Side-chain swaps in a nanobody against GlcG

Our target was the GlcG protein from Gammaproteobacteria: MSELTLEQANKLISKTLQTAREKEMPPIAVAVLDTGAHLKAFQREDGVSFMRVHIAQAKAWGALGMATDSSAIADRYAQDDLQRGFVNALNAMTGGQLIPLPGGVLVRNSDGLVIGAVGAAGGLSNEDEECVFAAIESLGLHR

Our starting binder was a nanobody of 113 residues: QVQLQESGGGLVQPGGSLRLSCAASGTTLSIYGAGWYRQAPGKERELVASIDFDGYIYYAESVEGRFTISRDNVKNTLYLQMNSLKPEDTAMYYCRDGLYGSWGQGTQVTVSS

Folding the sequences together gives this model.
């Protein structure tokens, strides 16, 4: 399987949201992108700001575009001025499509092939990411 | 490395007030956000309040209207003003950063008559 199905995407969202409620986090938005970085599915909880709609998608978009979870992009951005300048240039080139924060996670099949990405935003970014990890694991998919 | 130092806890009577502080280094609270969590004996840590890069604030239902989160971006310090304290607010209070999820050592708040 080389792509997430809509059913898998909706289950990833449901499990991400369920985990966020169990952790009593602020309301979050969750986006699932396909390997072409096109939106496959999206949901947001009541009360989440419109900024989080964009941030959730950008976390997943950046993960696909840089072939790594967005937490690694955040680490890169925090490293030094050269890395910040490069990430800023990539963001400008792509028209503001990525954000260097945890919470965007590549989804892989059992062969290690990337089949999509999930992004979550609304809580603290590290907790957004933990919710996505739990969802991927619960479906027997891989990070 | 992120370092978070909580202070301002103590013993207070029901109805009293306390102000907690969390001085941060190795992270930037105005960019990555941060939150206050608490852990009562025998319970899991729970979110009390958080504030994000855009000033968006979230409160747990149990503290809404009584607690106020704020931050000083120049001092890189997070605050929690706790008013109308109740015995059920008794807990160790922790600061957590939004980038790496680091925890401080905590400050004890005890509300008893």
């Amino acid at each position: 399987m080389s792509e997430l199905t809509l059913e898998q995407a909706n289950k990833l969202i449901s499990k991400t949201l369920q985990t966020a409620r169990e952790k009593e986090m602020p309301p979050i938005a969750v986006a699932v992108l396909d390997t072409g970085a096109h939106l496959k599915a999206f949901q947001r909880e009541d009360g989440v700001s419109f900024m989080r709609v964009h941030i959730a998608q950008a976390k997943a978009w950046g993960a696909l575009g840089m072939a790594t979870d967005s937490s690694a992009i955040a680490d890169r951005y925090a490293q030094d001025d050269l890395q910040r300048g490069f990430v800023n240039a990539l963001n400008a080139m792509t028209g503001g499509q990525l954000i260097p924060l945890p919470g965007g996670v590549l989804v892989r099949n059992s062969d290690g092939l990337v089949i999509g990405a999930v992004g979550a935003a609304g809580g603290l970014s590290n907790e957004d990411e933990e919710c996505v990890f739990a969802a991927i694991e619960s479906l027997g998919l891989h990070r | 490395q992120v370092q978070l130092q909580e202070s301002g806890g103590g013993l207070v009577q029901p109805g009293g007030s306390l102000r907690l502080s969390c001085a941060a280094s190795g992270t930037t609270l105005s960019i990555y956000g941060a939150g206050w969590y608490r852990q009562a004996p025998g319970k899991e840590r729970e979110l009390v309040a958080s504030i994000d890069f855009d000033g968006y604030i979230y409160y747990a239902e149990s503290v809404e209207g009584r607690f106020t989160i704020s931050r000083d971006n120049v001092k890189n310090t997070l605050y929690l003003q706790m008013n109308s304290l109740k015995p059920e607010d008794t807990a160790m209070y922790y600061c957590r950063d939004g980038l790496y999820g680091s925890w401080g050592q905590g400050t004890q708040v005890t509300v008893s008559s």

Let's begin with the site, numbering each chain sequentially rather than by an antibody scheme. All the structures and outcomes here were computed, so take them as plausible predictions that no experiment has checked.

The target offered nonpolar surface around P26 and P27, L101 and L124, with charged helical residues nearby. The binder's CDR2 paired D52 and D54 with target R52, while its CDR3 paired R96 with target E127 and E130. CDR1 and the framework also touched the target.

Round 1 tried I31W in CDR1, where isoleucine had no steady contact with the target. Predicted binding went down, and the starting design remained the current lead. Tryptophan found no lasting partner either, so the contacts left the drop unexplained.

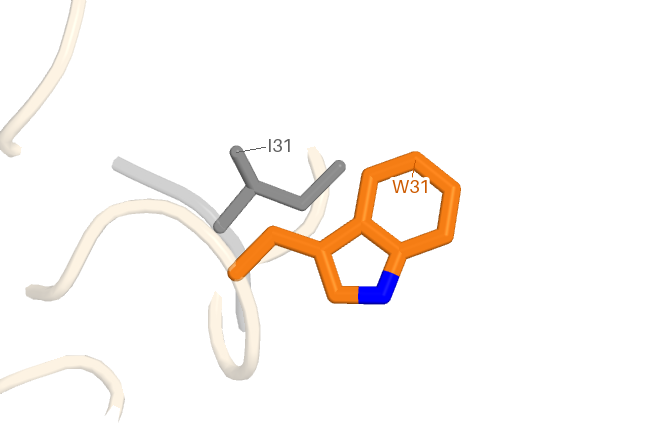
Binder swap I31W, with the old side chain gray and the new one orange; target residues, blue in close-ups, are too distant to appear here. Only one of the repeated predictions is pictured each time, with dashes for its possible hydrogen bonds; a bond that most other predictions lack is treated as absent in the text.

Round 2 tried D54E, lengthening a CDR2 aspartate that formed a salt bridge with target R52. This binder was predicted to fall far short of the current lead. Glutamate lay against target M51 and gave up the bridge, and binder G98 lost its backbone hydrogen bond to target S125. With the charge unchanged, the extra methylene probably put the carboxylate out of position.

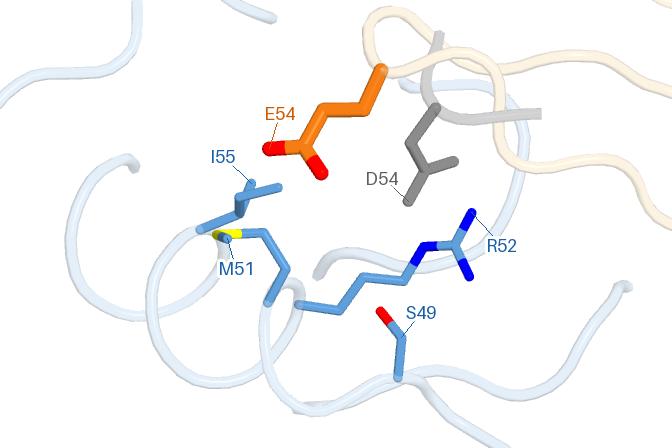
Binder swap D54E, with target S49, M51, R52 and I55.

Round 3 tried Y56W in CDR2, where tyrosine only grazed target P27, G47 and R52. Modelled affinity increased, and this became the current lead. Tryptophan settled against target P27, V48, R52 and G122. Its broader ring system apparently covered a surface that tyrosine could scarcely reach.

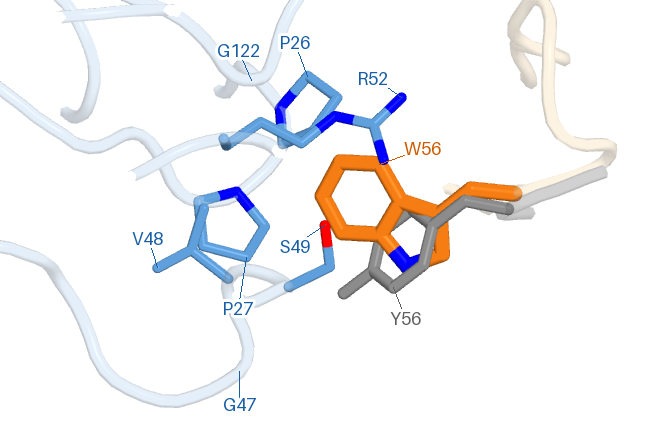
Binder swap Y56W, with target residues including P27, V48, R52 and G122.

Round 4 returned to I31W, now with W56 in place and the isoleucine still lacking a steady partner. In the model, this variant engaged the target less strongly than the current lead did. Binder W56 picked up target S49, but W31 again made no stable contact, so its bulk seemed to buy nothing.

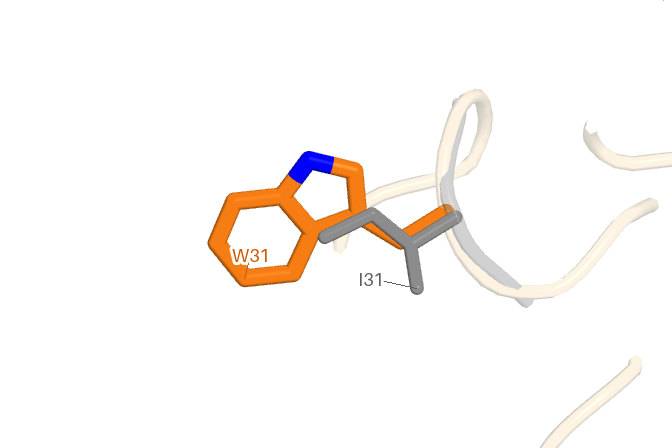
Binder swap I31W, with no target residue near enough to draw.

Round 5 tried R96Y in CDR3. The arginine rested on target L124 and E127 and formed salt bridges with E127 and E130. Predicted binding went down sharply. Tyrosine touched target L124, N126 and E127 and hydrogen-bonded to E127, but the bridges were gone, and binder Y37 left target L124. A neutral ring was probably a poor substitute for a flexible, positive chain beside those glutamates.

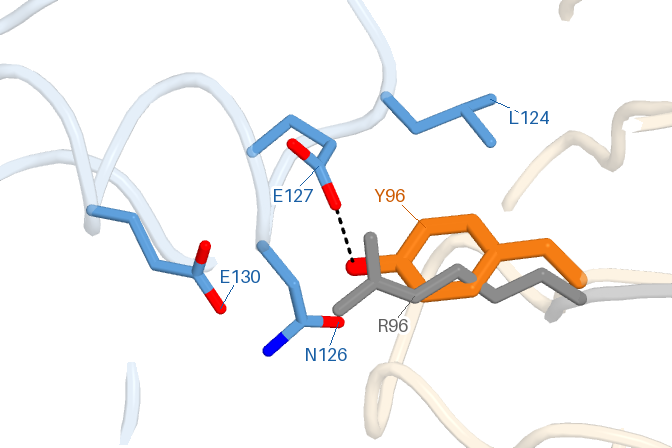
Binder swap R96Y, with target L124, N126, E127 and E130.

Round 6 tried Y100R, replacing a CDR3 tyrosine that hydrogen-bonded to target D75. This binder was predicted to underperform the current lead. Arginine did form a salt bridge with D75, but binder G98 lost a backbone hydrogen bond to target N126, and binder L99 came off target P102. The new charge pair may have come at the expense of the loop's fit.

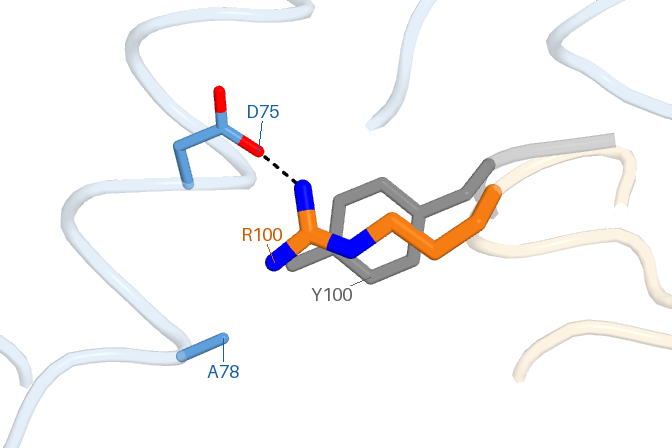
Binder swap Y100R, with target D75 and A78.

Round 7 tried F53V in CDR2, where phenylalanine leaned on target M51 and I55. Computed affinity decreased relative to the current lead. Valine touched target L101 instead, and binder Y58 lost target M25. Though still hydrophobic, valine was probably too short to reach the helix that the ring had covered.

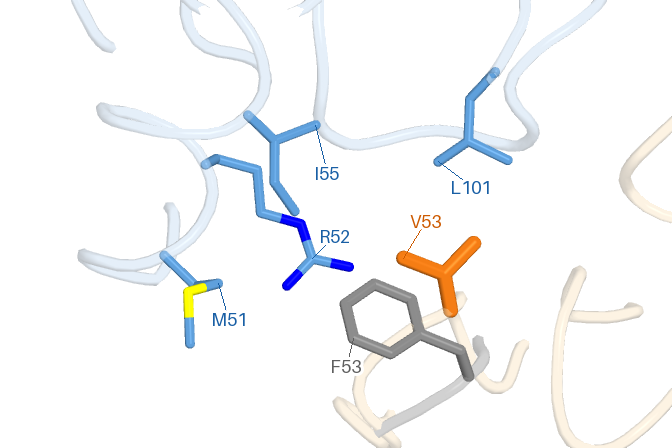
Binder swap F53V, with target M51, R52, I55 and L101.

Round 8 tried Y32F, removing the hydroxyl from a CDR1 ring that sat against target L101. The variant was predicted to engage the target more strongly than the current lead, and it was carried forward. Phenylalanine kept L101 and added target A78, while binder L99 reached target A74. Without a polar tip to satisfy, the ring could presumably nestle closer to this nonpolar patch.

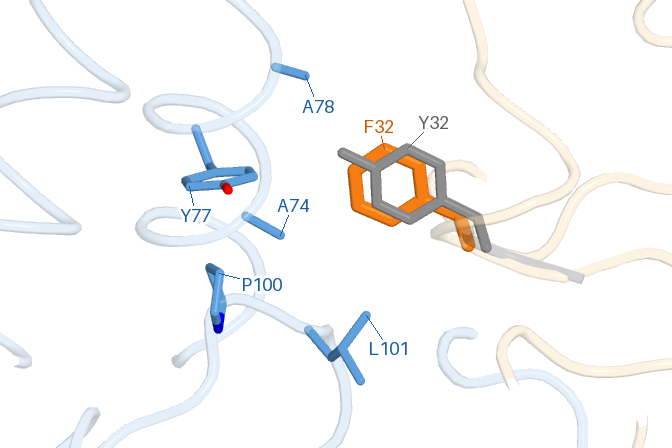
Binder swap Y32F, with target residues including A74, A78 and L101.

Round 9 tried I31W on the binder carrying F32 and W56, in which isoleucine just brushed target L101. Predicted binding went up, making this the current lead. Tryptophan now lay against target Y77, I99, P100 and L101. Binder F53 traded target M51 for I99 and L101, and binder Y37 lost its packing against target E127.

Notice that only Y32F separated this variant from the one in round 4. That neighbouring swap likely let the tryptophan reach its hydrophobic patch, so the same swap could have different effects in different backgrounds.

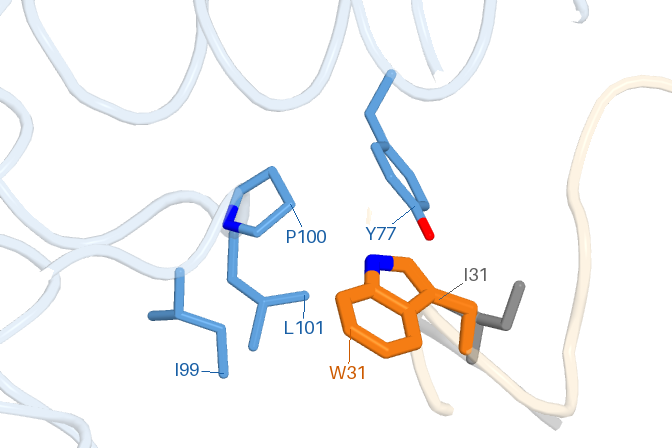
Binder swap I31W, with target Y77, I99, P100 and L101.

Round 10 tried G35A in CDR1, where glycine made only glancing contact with target L124. This binder roughly matched the current lead in the prediction and was not kept. The added methyl met L124, but binder Y37 lost its hydrogen bond to target E127. The gain and loss may have cancelled.

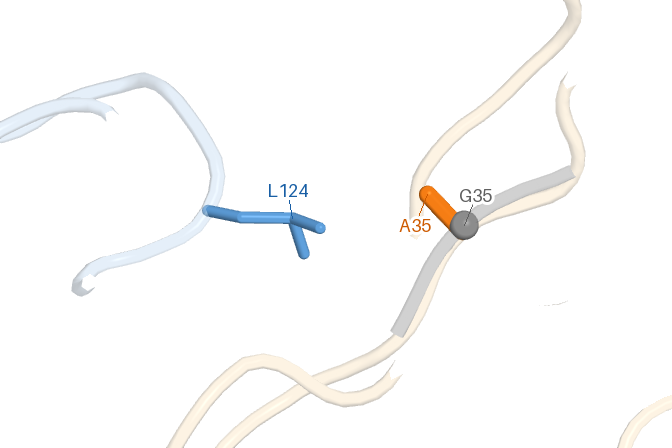
Binder swap G35A, with target L124.

Round 11 tried Y100L, where the tyrosine by now both rested on target D75 and hydrogen-bonded to it. Modelled affinity fell far below that of the current lead. Leucine held no steady contact, binder F32 lost target A78, and binder F53 slipped from target I99 and L101 back to M51. Together with the milder loss for arginine, this suggested that a polar link to D75 mattered, and that tyrosine supplied it with the better fit.

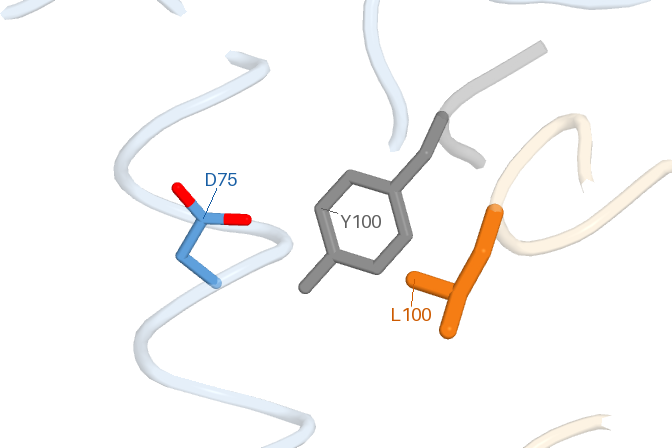
Binder swap Y100L, with target D75.

Round 12 tried G33M, at another CDR1 glycine that skimmed target L124. In the model, the variant engaged the target much less strongly than the current lead did. Methionine pressed on target G123 and L124, and the binder shifted, parting its W31 from target Y77, its F32 from target A78 and its Y37 from target L124. There was probably no room for a long side chain here.

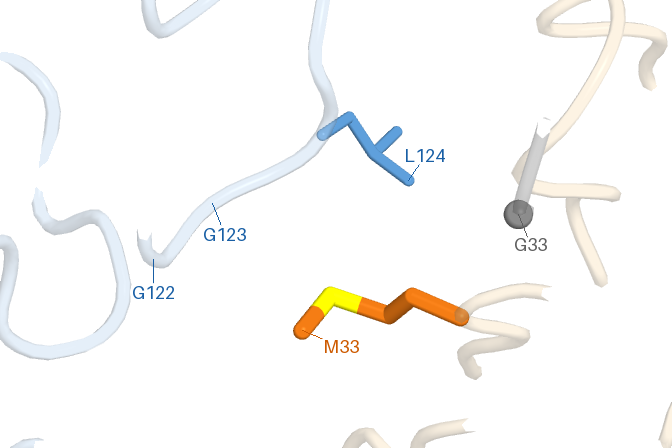
Binder swap G33M, with target G122, G123 and L124.

Round 13 tried G35S, revisiting the glycine at the fringe of target L124. Predicted binding went down steeply. Serine contacted L124, but binder Y37 lost that residue and binder W56 lost target P27. Since alanine had been tolerated, the likely trouble was the hydroxyl, adding polarity and some bulk beside a leucine.

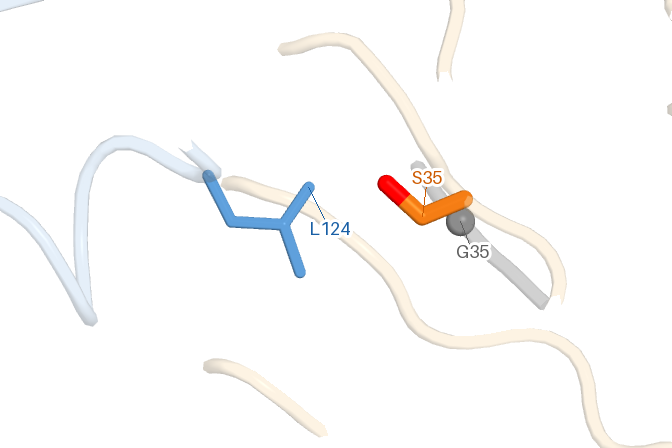
Binder swap G35S, with target L124.

Round 14 tried G101R in CDR3, where glycine lightly touched target N126. This binder was predicted to underperform the current lead by a wide margin. Arginine only skirted target N126, E129, E130 and F133, forming no salt bridge. Other contacts were reshuffled, with binder Y58 gaining target M25, for instance, and binder W56 losing target V48. The loop may have needed glycine's small size or backbone freedom.

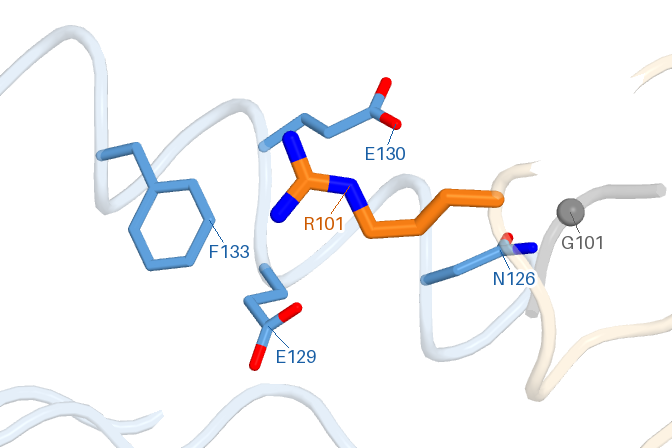
Binder swap G101R, with target N126, E129, E130 and F133.

Round 15 tried R96E, reversing the charge that paired with target E127 and E130. Computed affinity decreased relative to the current lead. Glutamate still lay against target L124 and E127 and hydrogen-bonded to target N126, but it placed a negative charge beside E127. Repulsion and the lost bridges were the likely costs. Yet the drop was milder than with tyrosine earlier, hinting that a slender, flexible shape counted too.

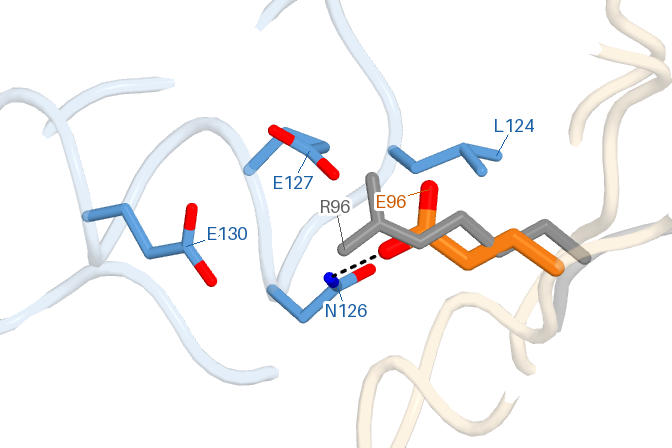
Binder swap R96E, with target L124, N126, E127 and E130.

Round 16 tried A34Y in CDR1, where alanine hardly met target L124. The variant was predicted to engage the target about as strongly as the current lead, which stayed in place. Tyrosine made no more of L124 than alanine had, and binder Y37 lost its hydrogen bond to target E127. The added ring probably pointed away from the interface.

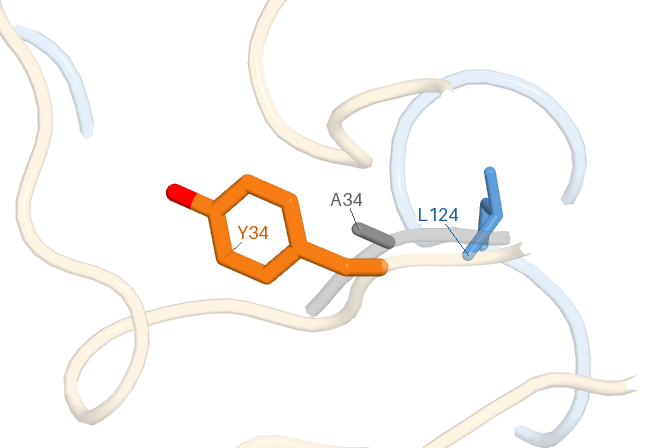
Binder swap A34Y, with target L124.

Round 17 tried Y58K in CDR2, where tyrosine lay across target P26 and P27. Predicted binding dropped a long way. The model could not place this binder reliably, so there were no new contacts to interpret. Aromatic faces generally sit well on proline rings, and a flexible, charged lysine presumably could not give the same support.

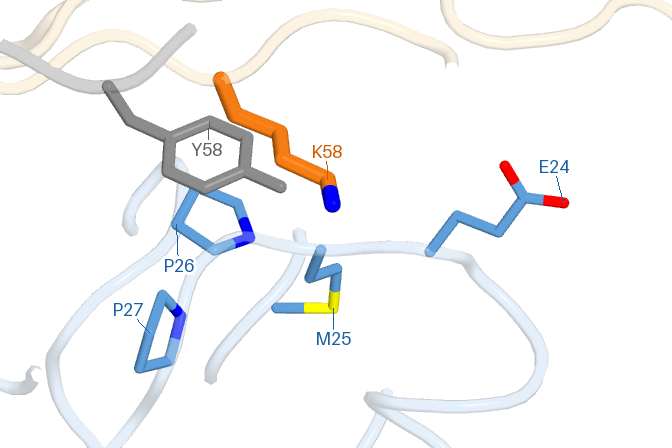
Binder swap Y58K, with target E24, M25, P26 and P27.

Round 18 tried R96F, again replacing the arginine that rested on target L124 and bridged to target E127 and E130. This binder was predicted to trail far behind the current lead. Its position on the target was too uncertain to read contacts from. As with tyrosine, a rigid, uncharged ring seemed ill suited to this acidic spot.

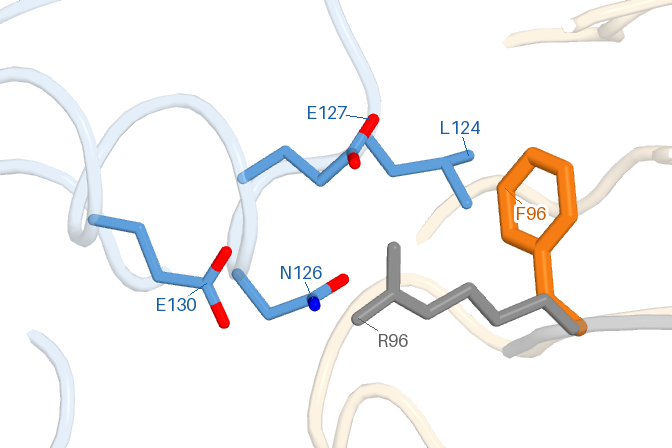
Binder swap R96F, laid onto the earlier design's pose, with target L124, N126, E127 and E130.

So the best design overall came from round 9 and carried Y56W, Y32F and I31W. It was predicted to bind far better than the starting nanobody, with a confidently modelled interface.

Here is its sequence: QVQLQESGGGLVQPGGSLRLSCAASGTTLSWFGAGWYRQAPGKERELVASIDFDGWIYYAESVEGRFTISRDNVKNTLYLQMNSLKPEDTAMYYCRDGLYGSWGQGTQVTVSS

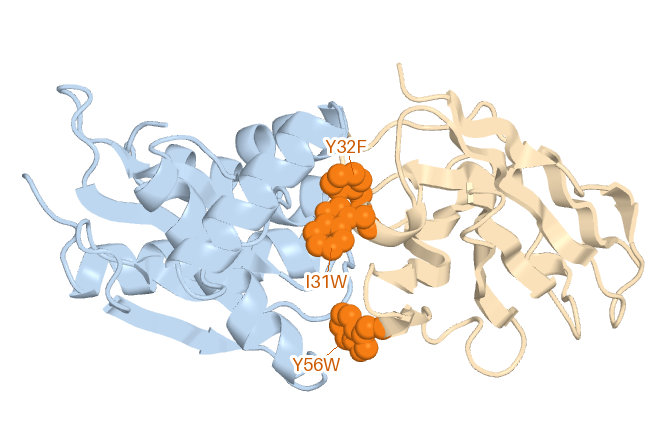
The whole final complex, with the target pale blue, the binder pale orange and the side chains that differ from the start as orange spheres.

What, then, did this target want? The predictions favored aromatic side chains on its nonpolar patches. Binder W56 covered the surface around target P27, V48 and R52, and binder F32 met target A78 and L101. Binder W31 reached target Y77 and I99 through L101, but helped only once F32 was present. The predictions also favored keeping the rings of binder F53, against target I55, I99 and L101, and binder Y58, against target P26 and P27.

Among the polar contacts, they favored the right shape along with the right chemistry: a short aspartate at binder position 54, joining D52 against target R52; arginine at 96 for target E127 and E130; and tyrosine at 100 for target D75.

They argued against rings or a negative charge at binder position 96, long side chains in place of binder G33 or G101, and serine at 35, while alanine at 35 and tyrosine at 34 offered no clear gain. Several losing swaps made new contacts of their own, so judge each added contact together with what it displaces elsewhere.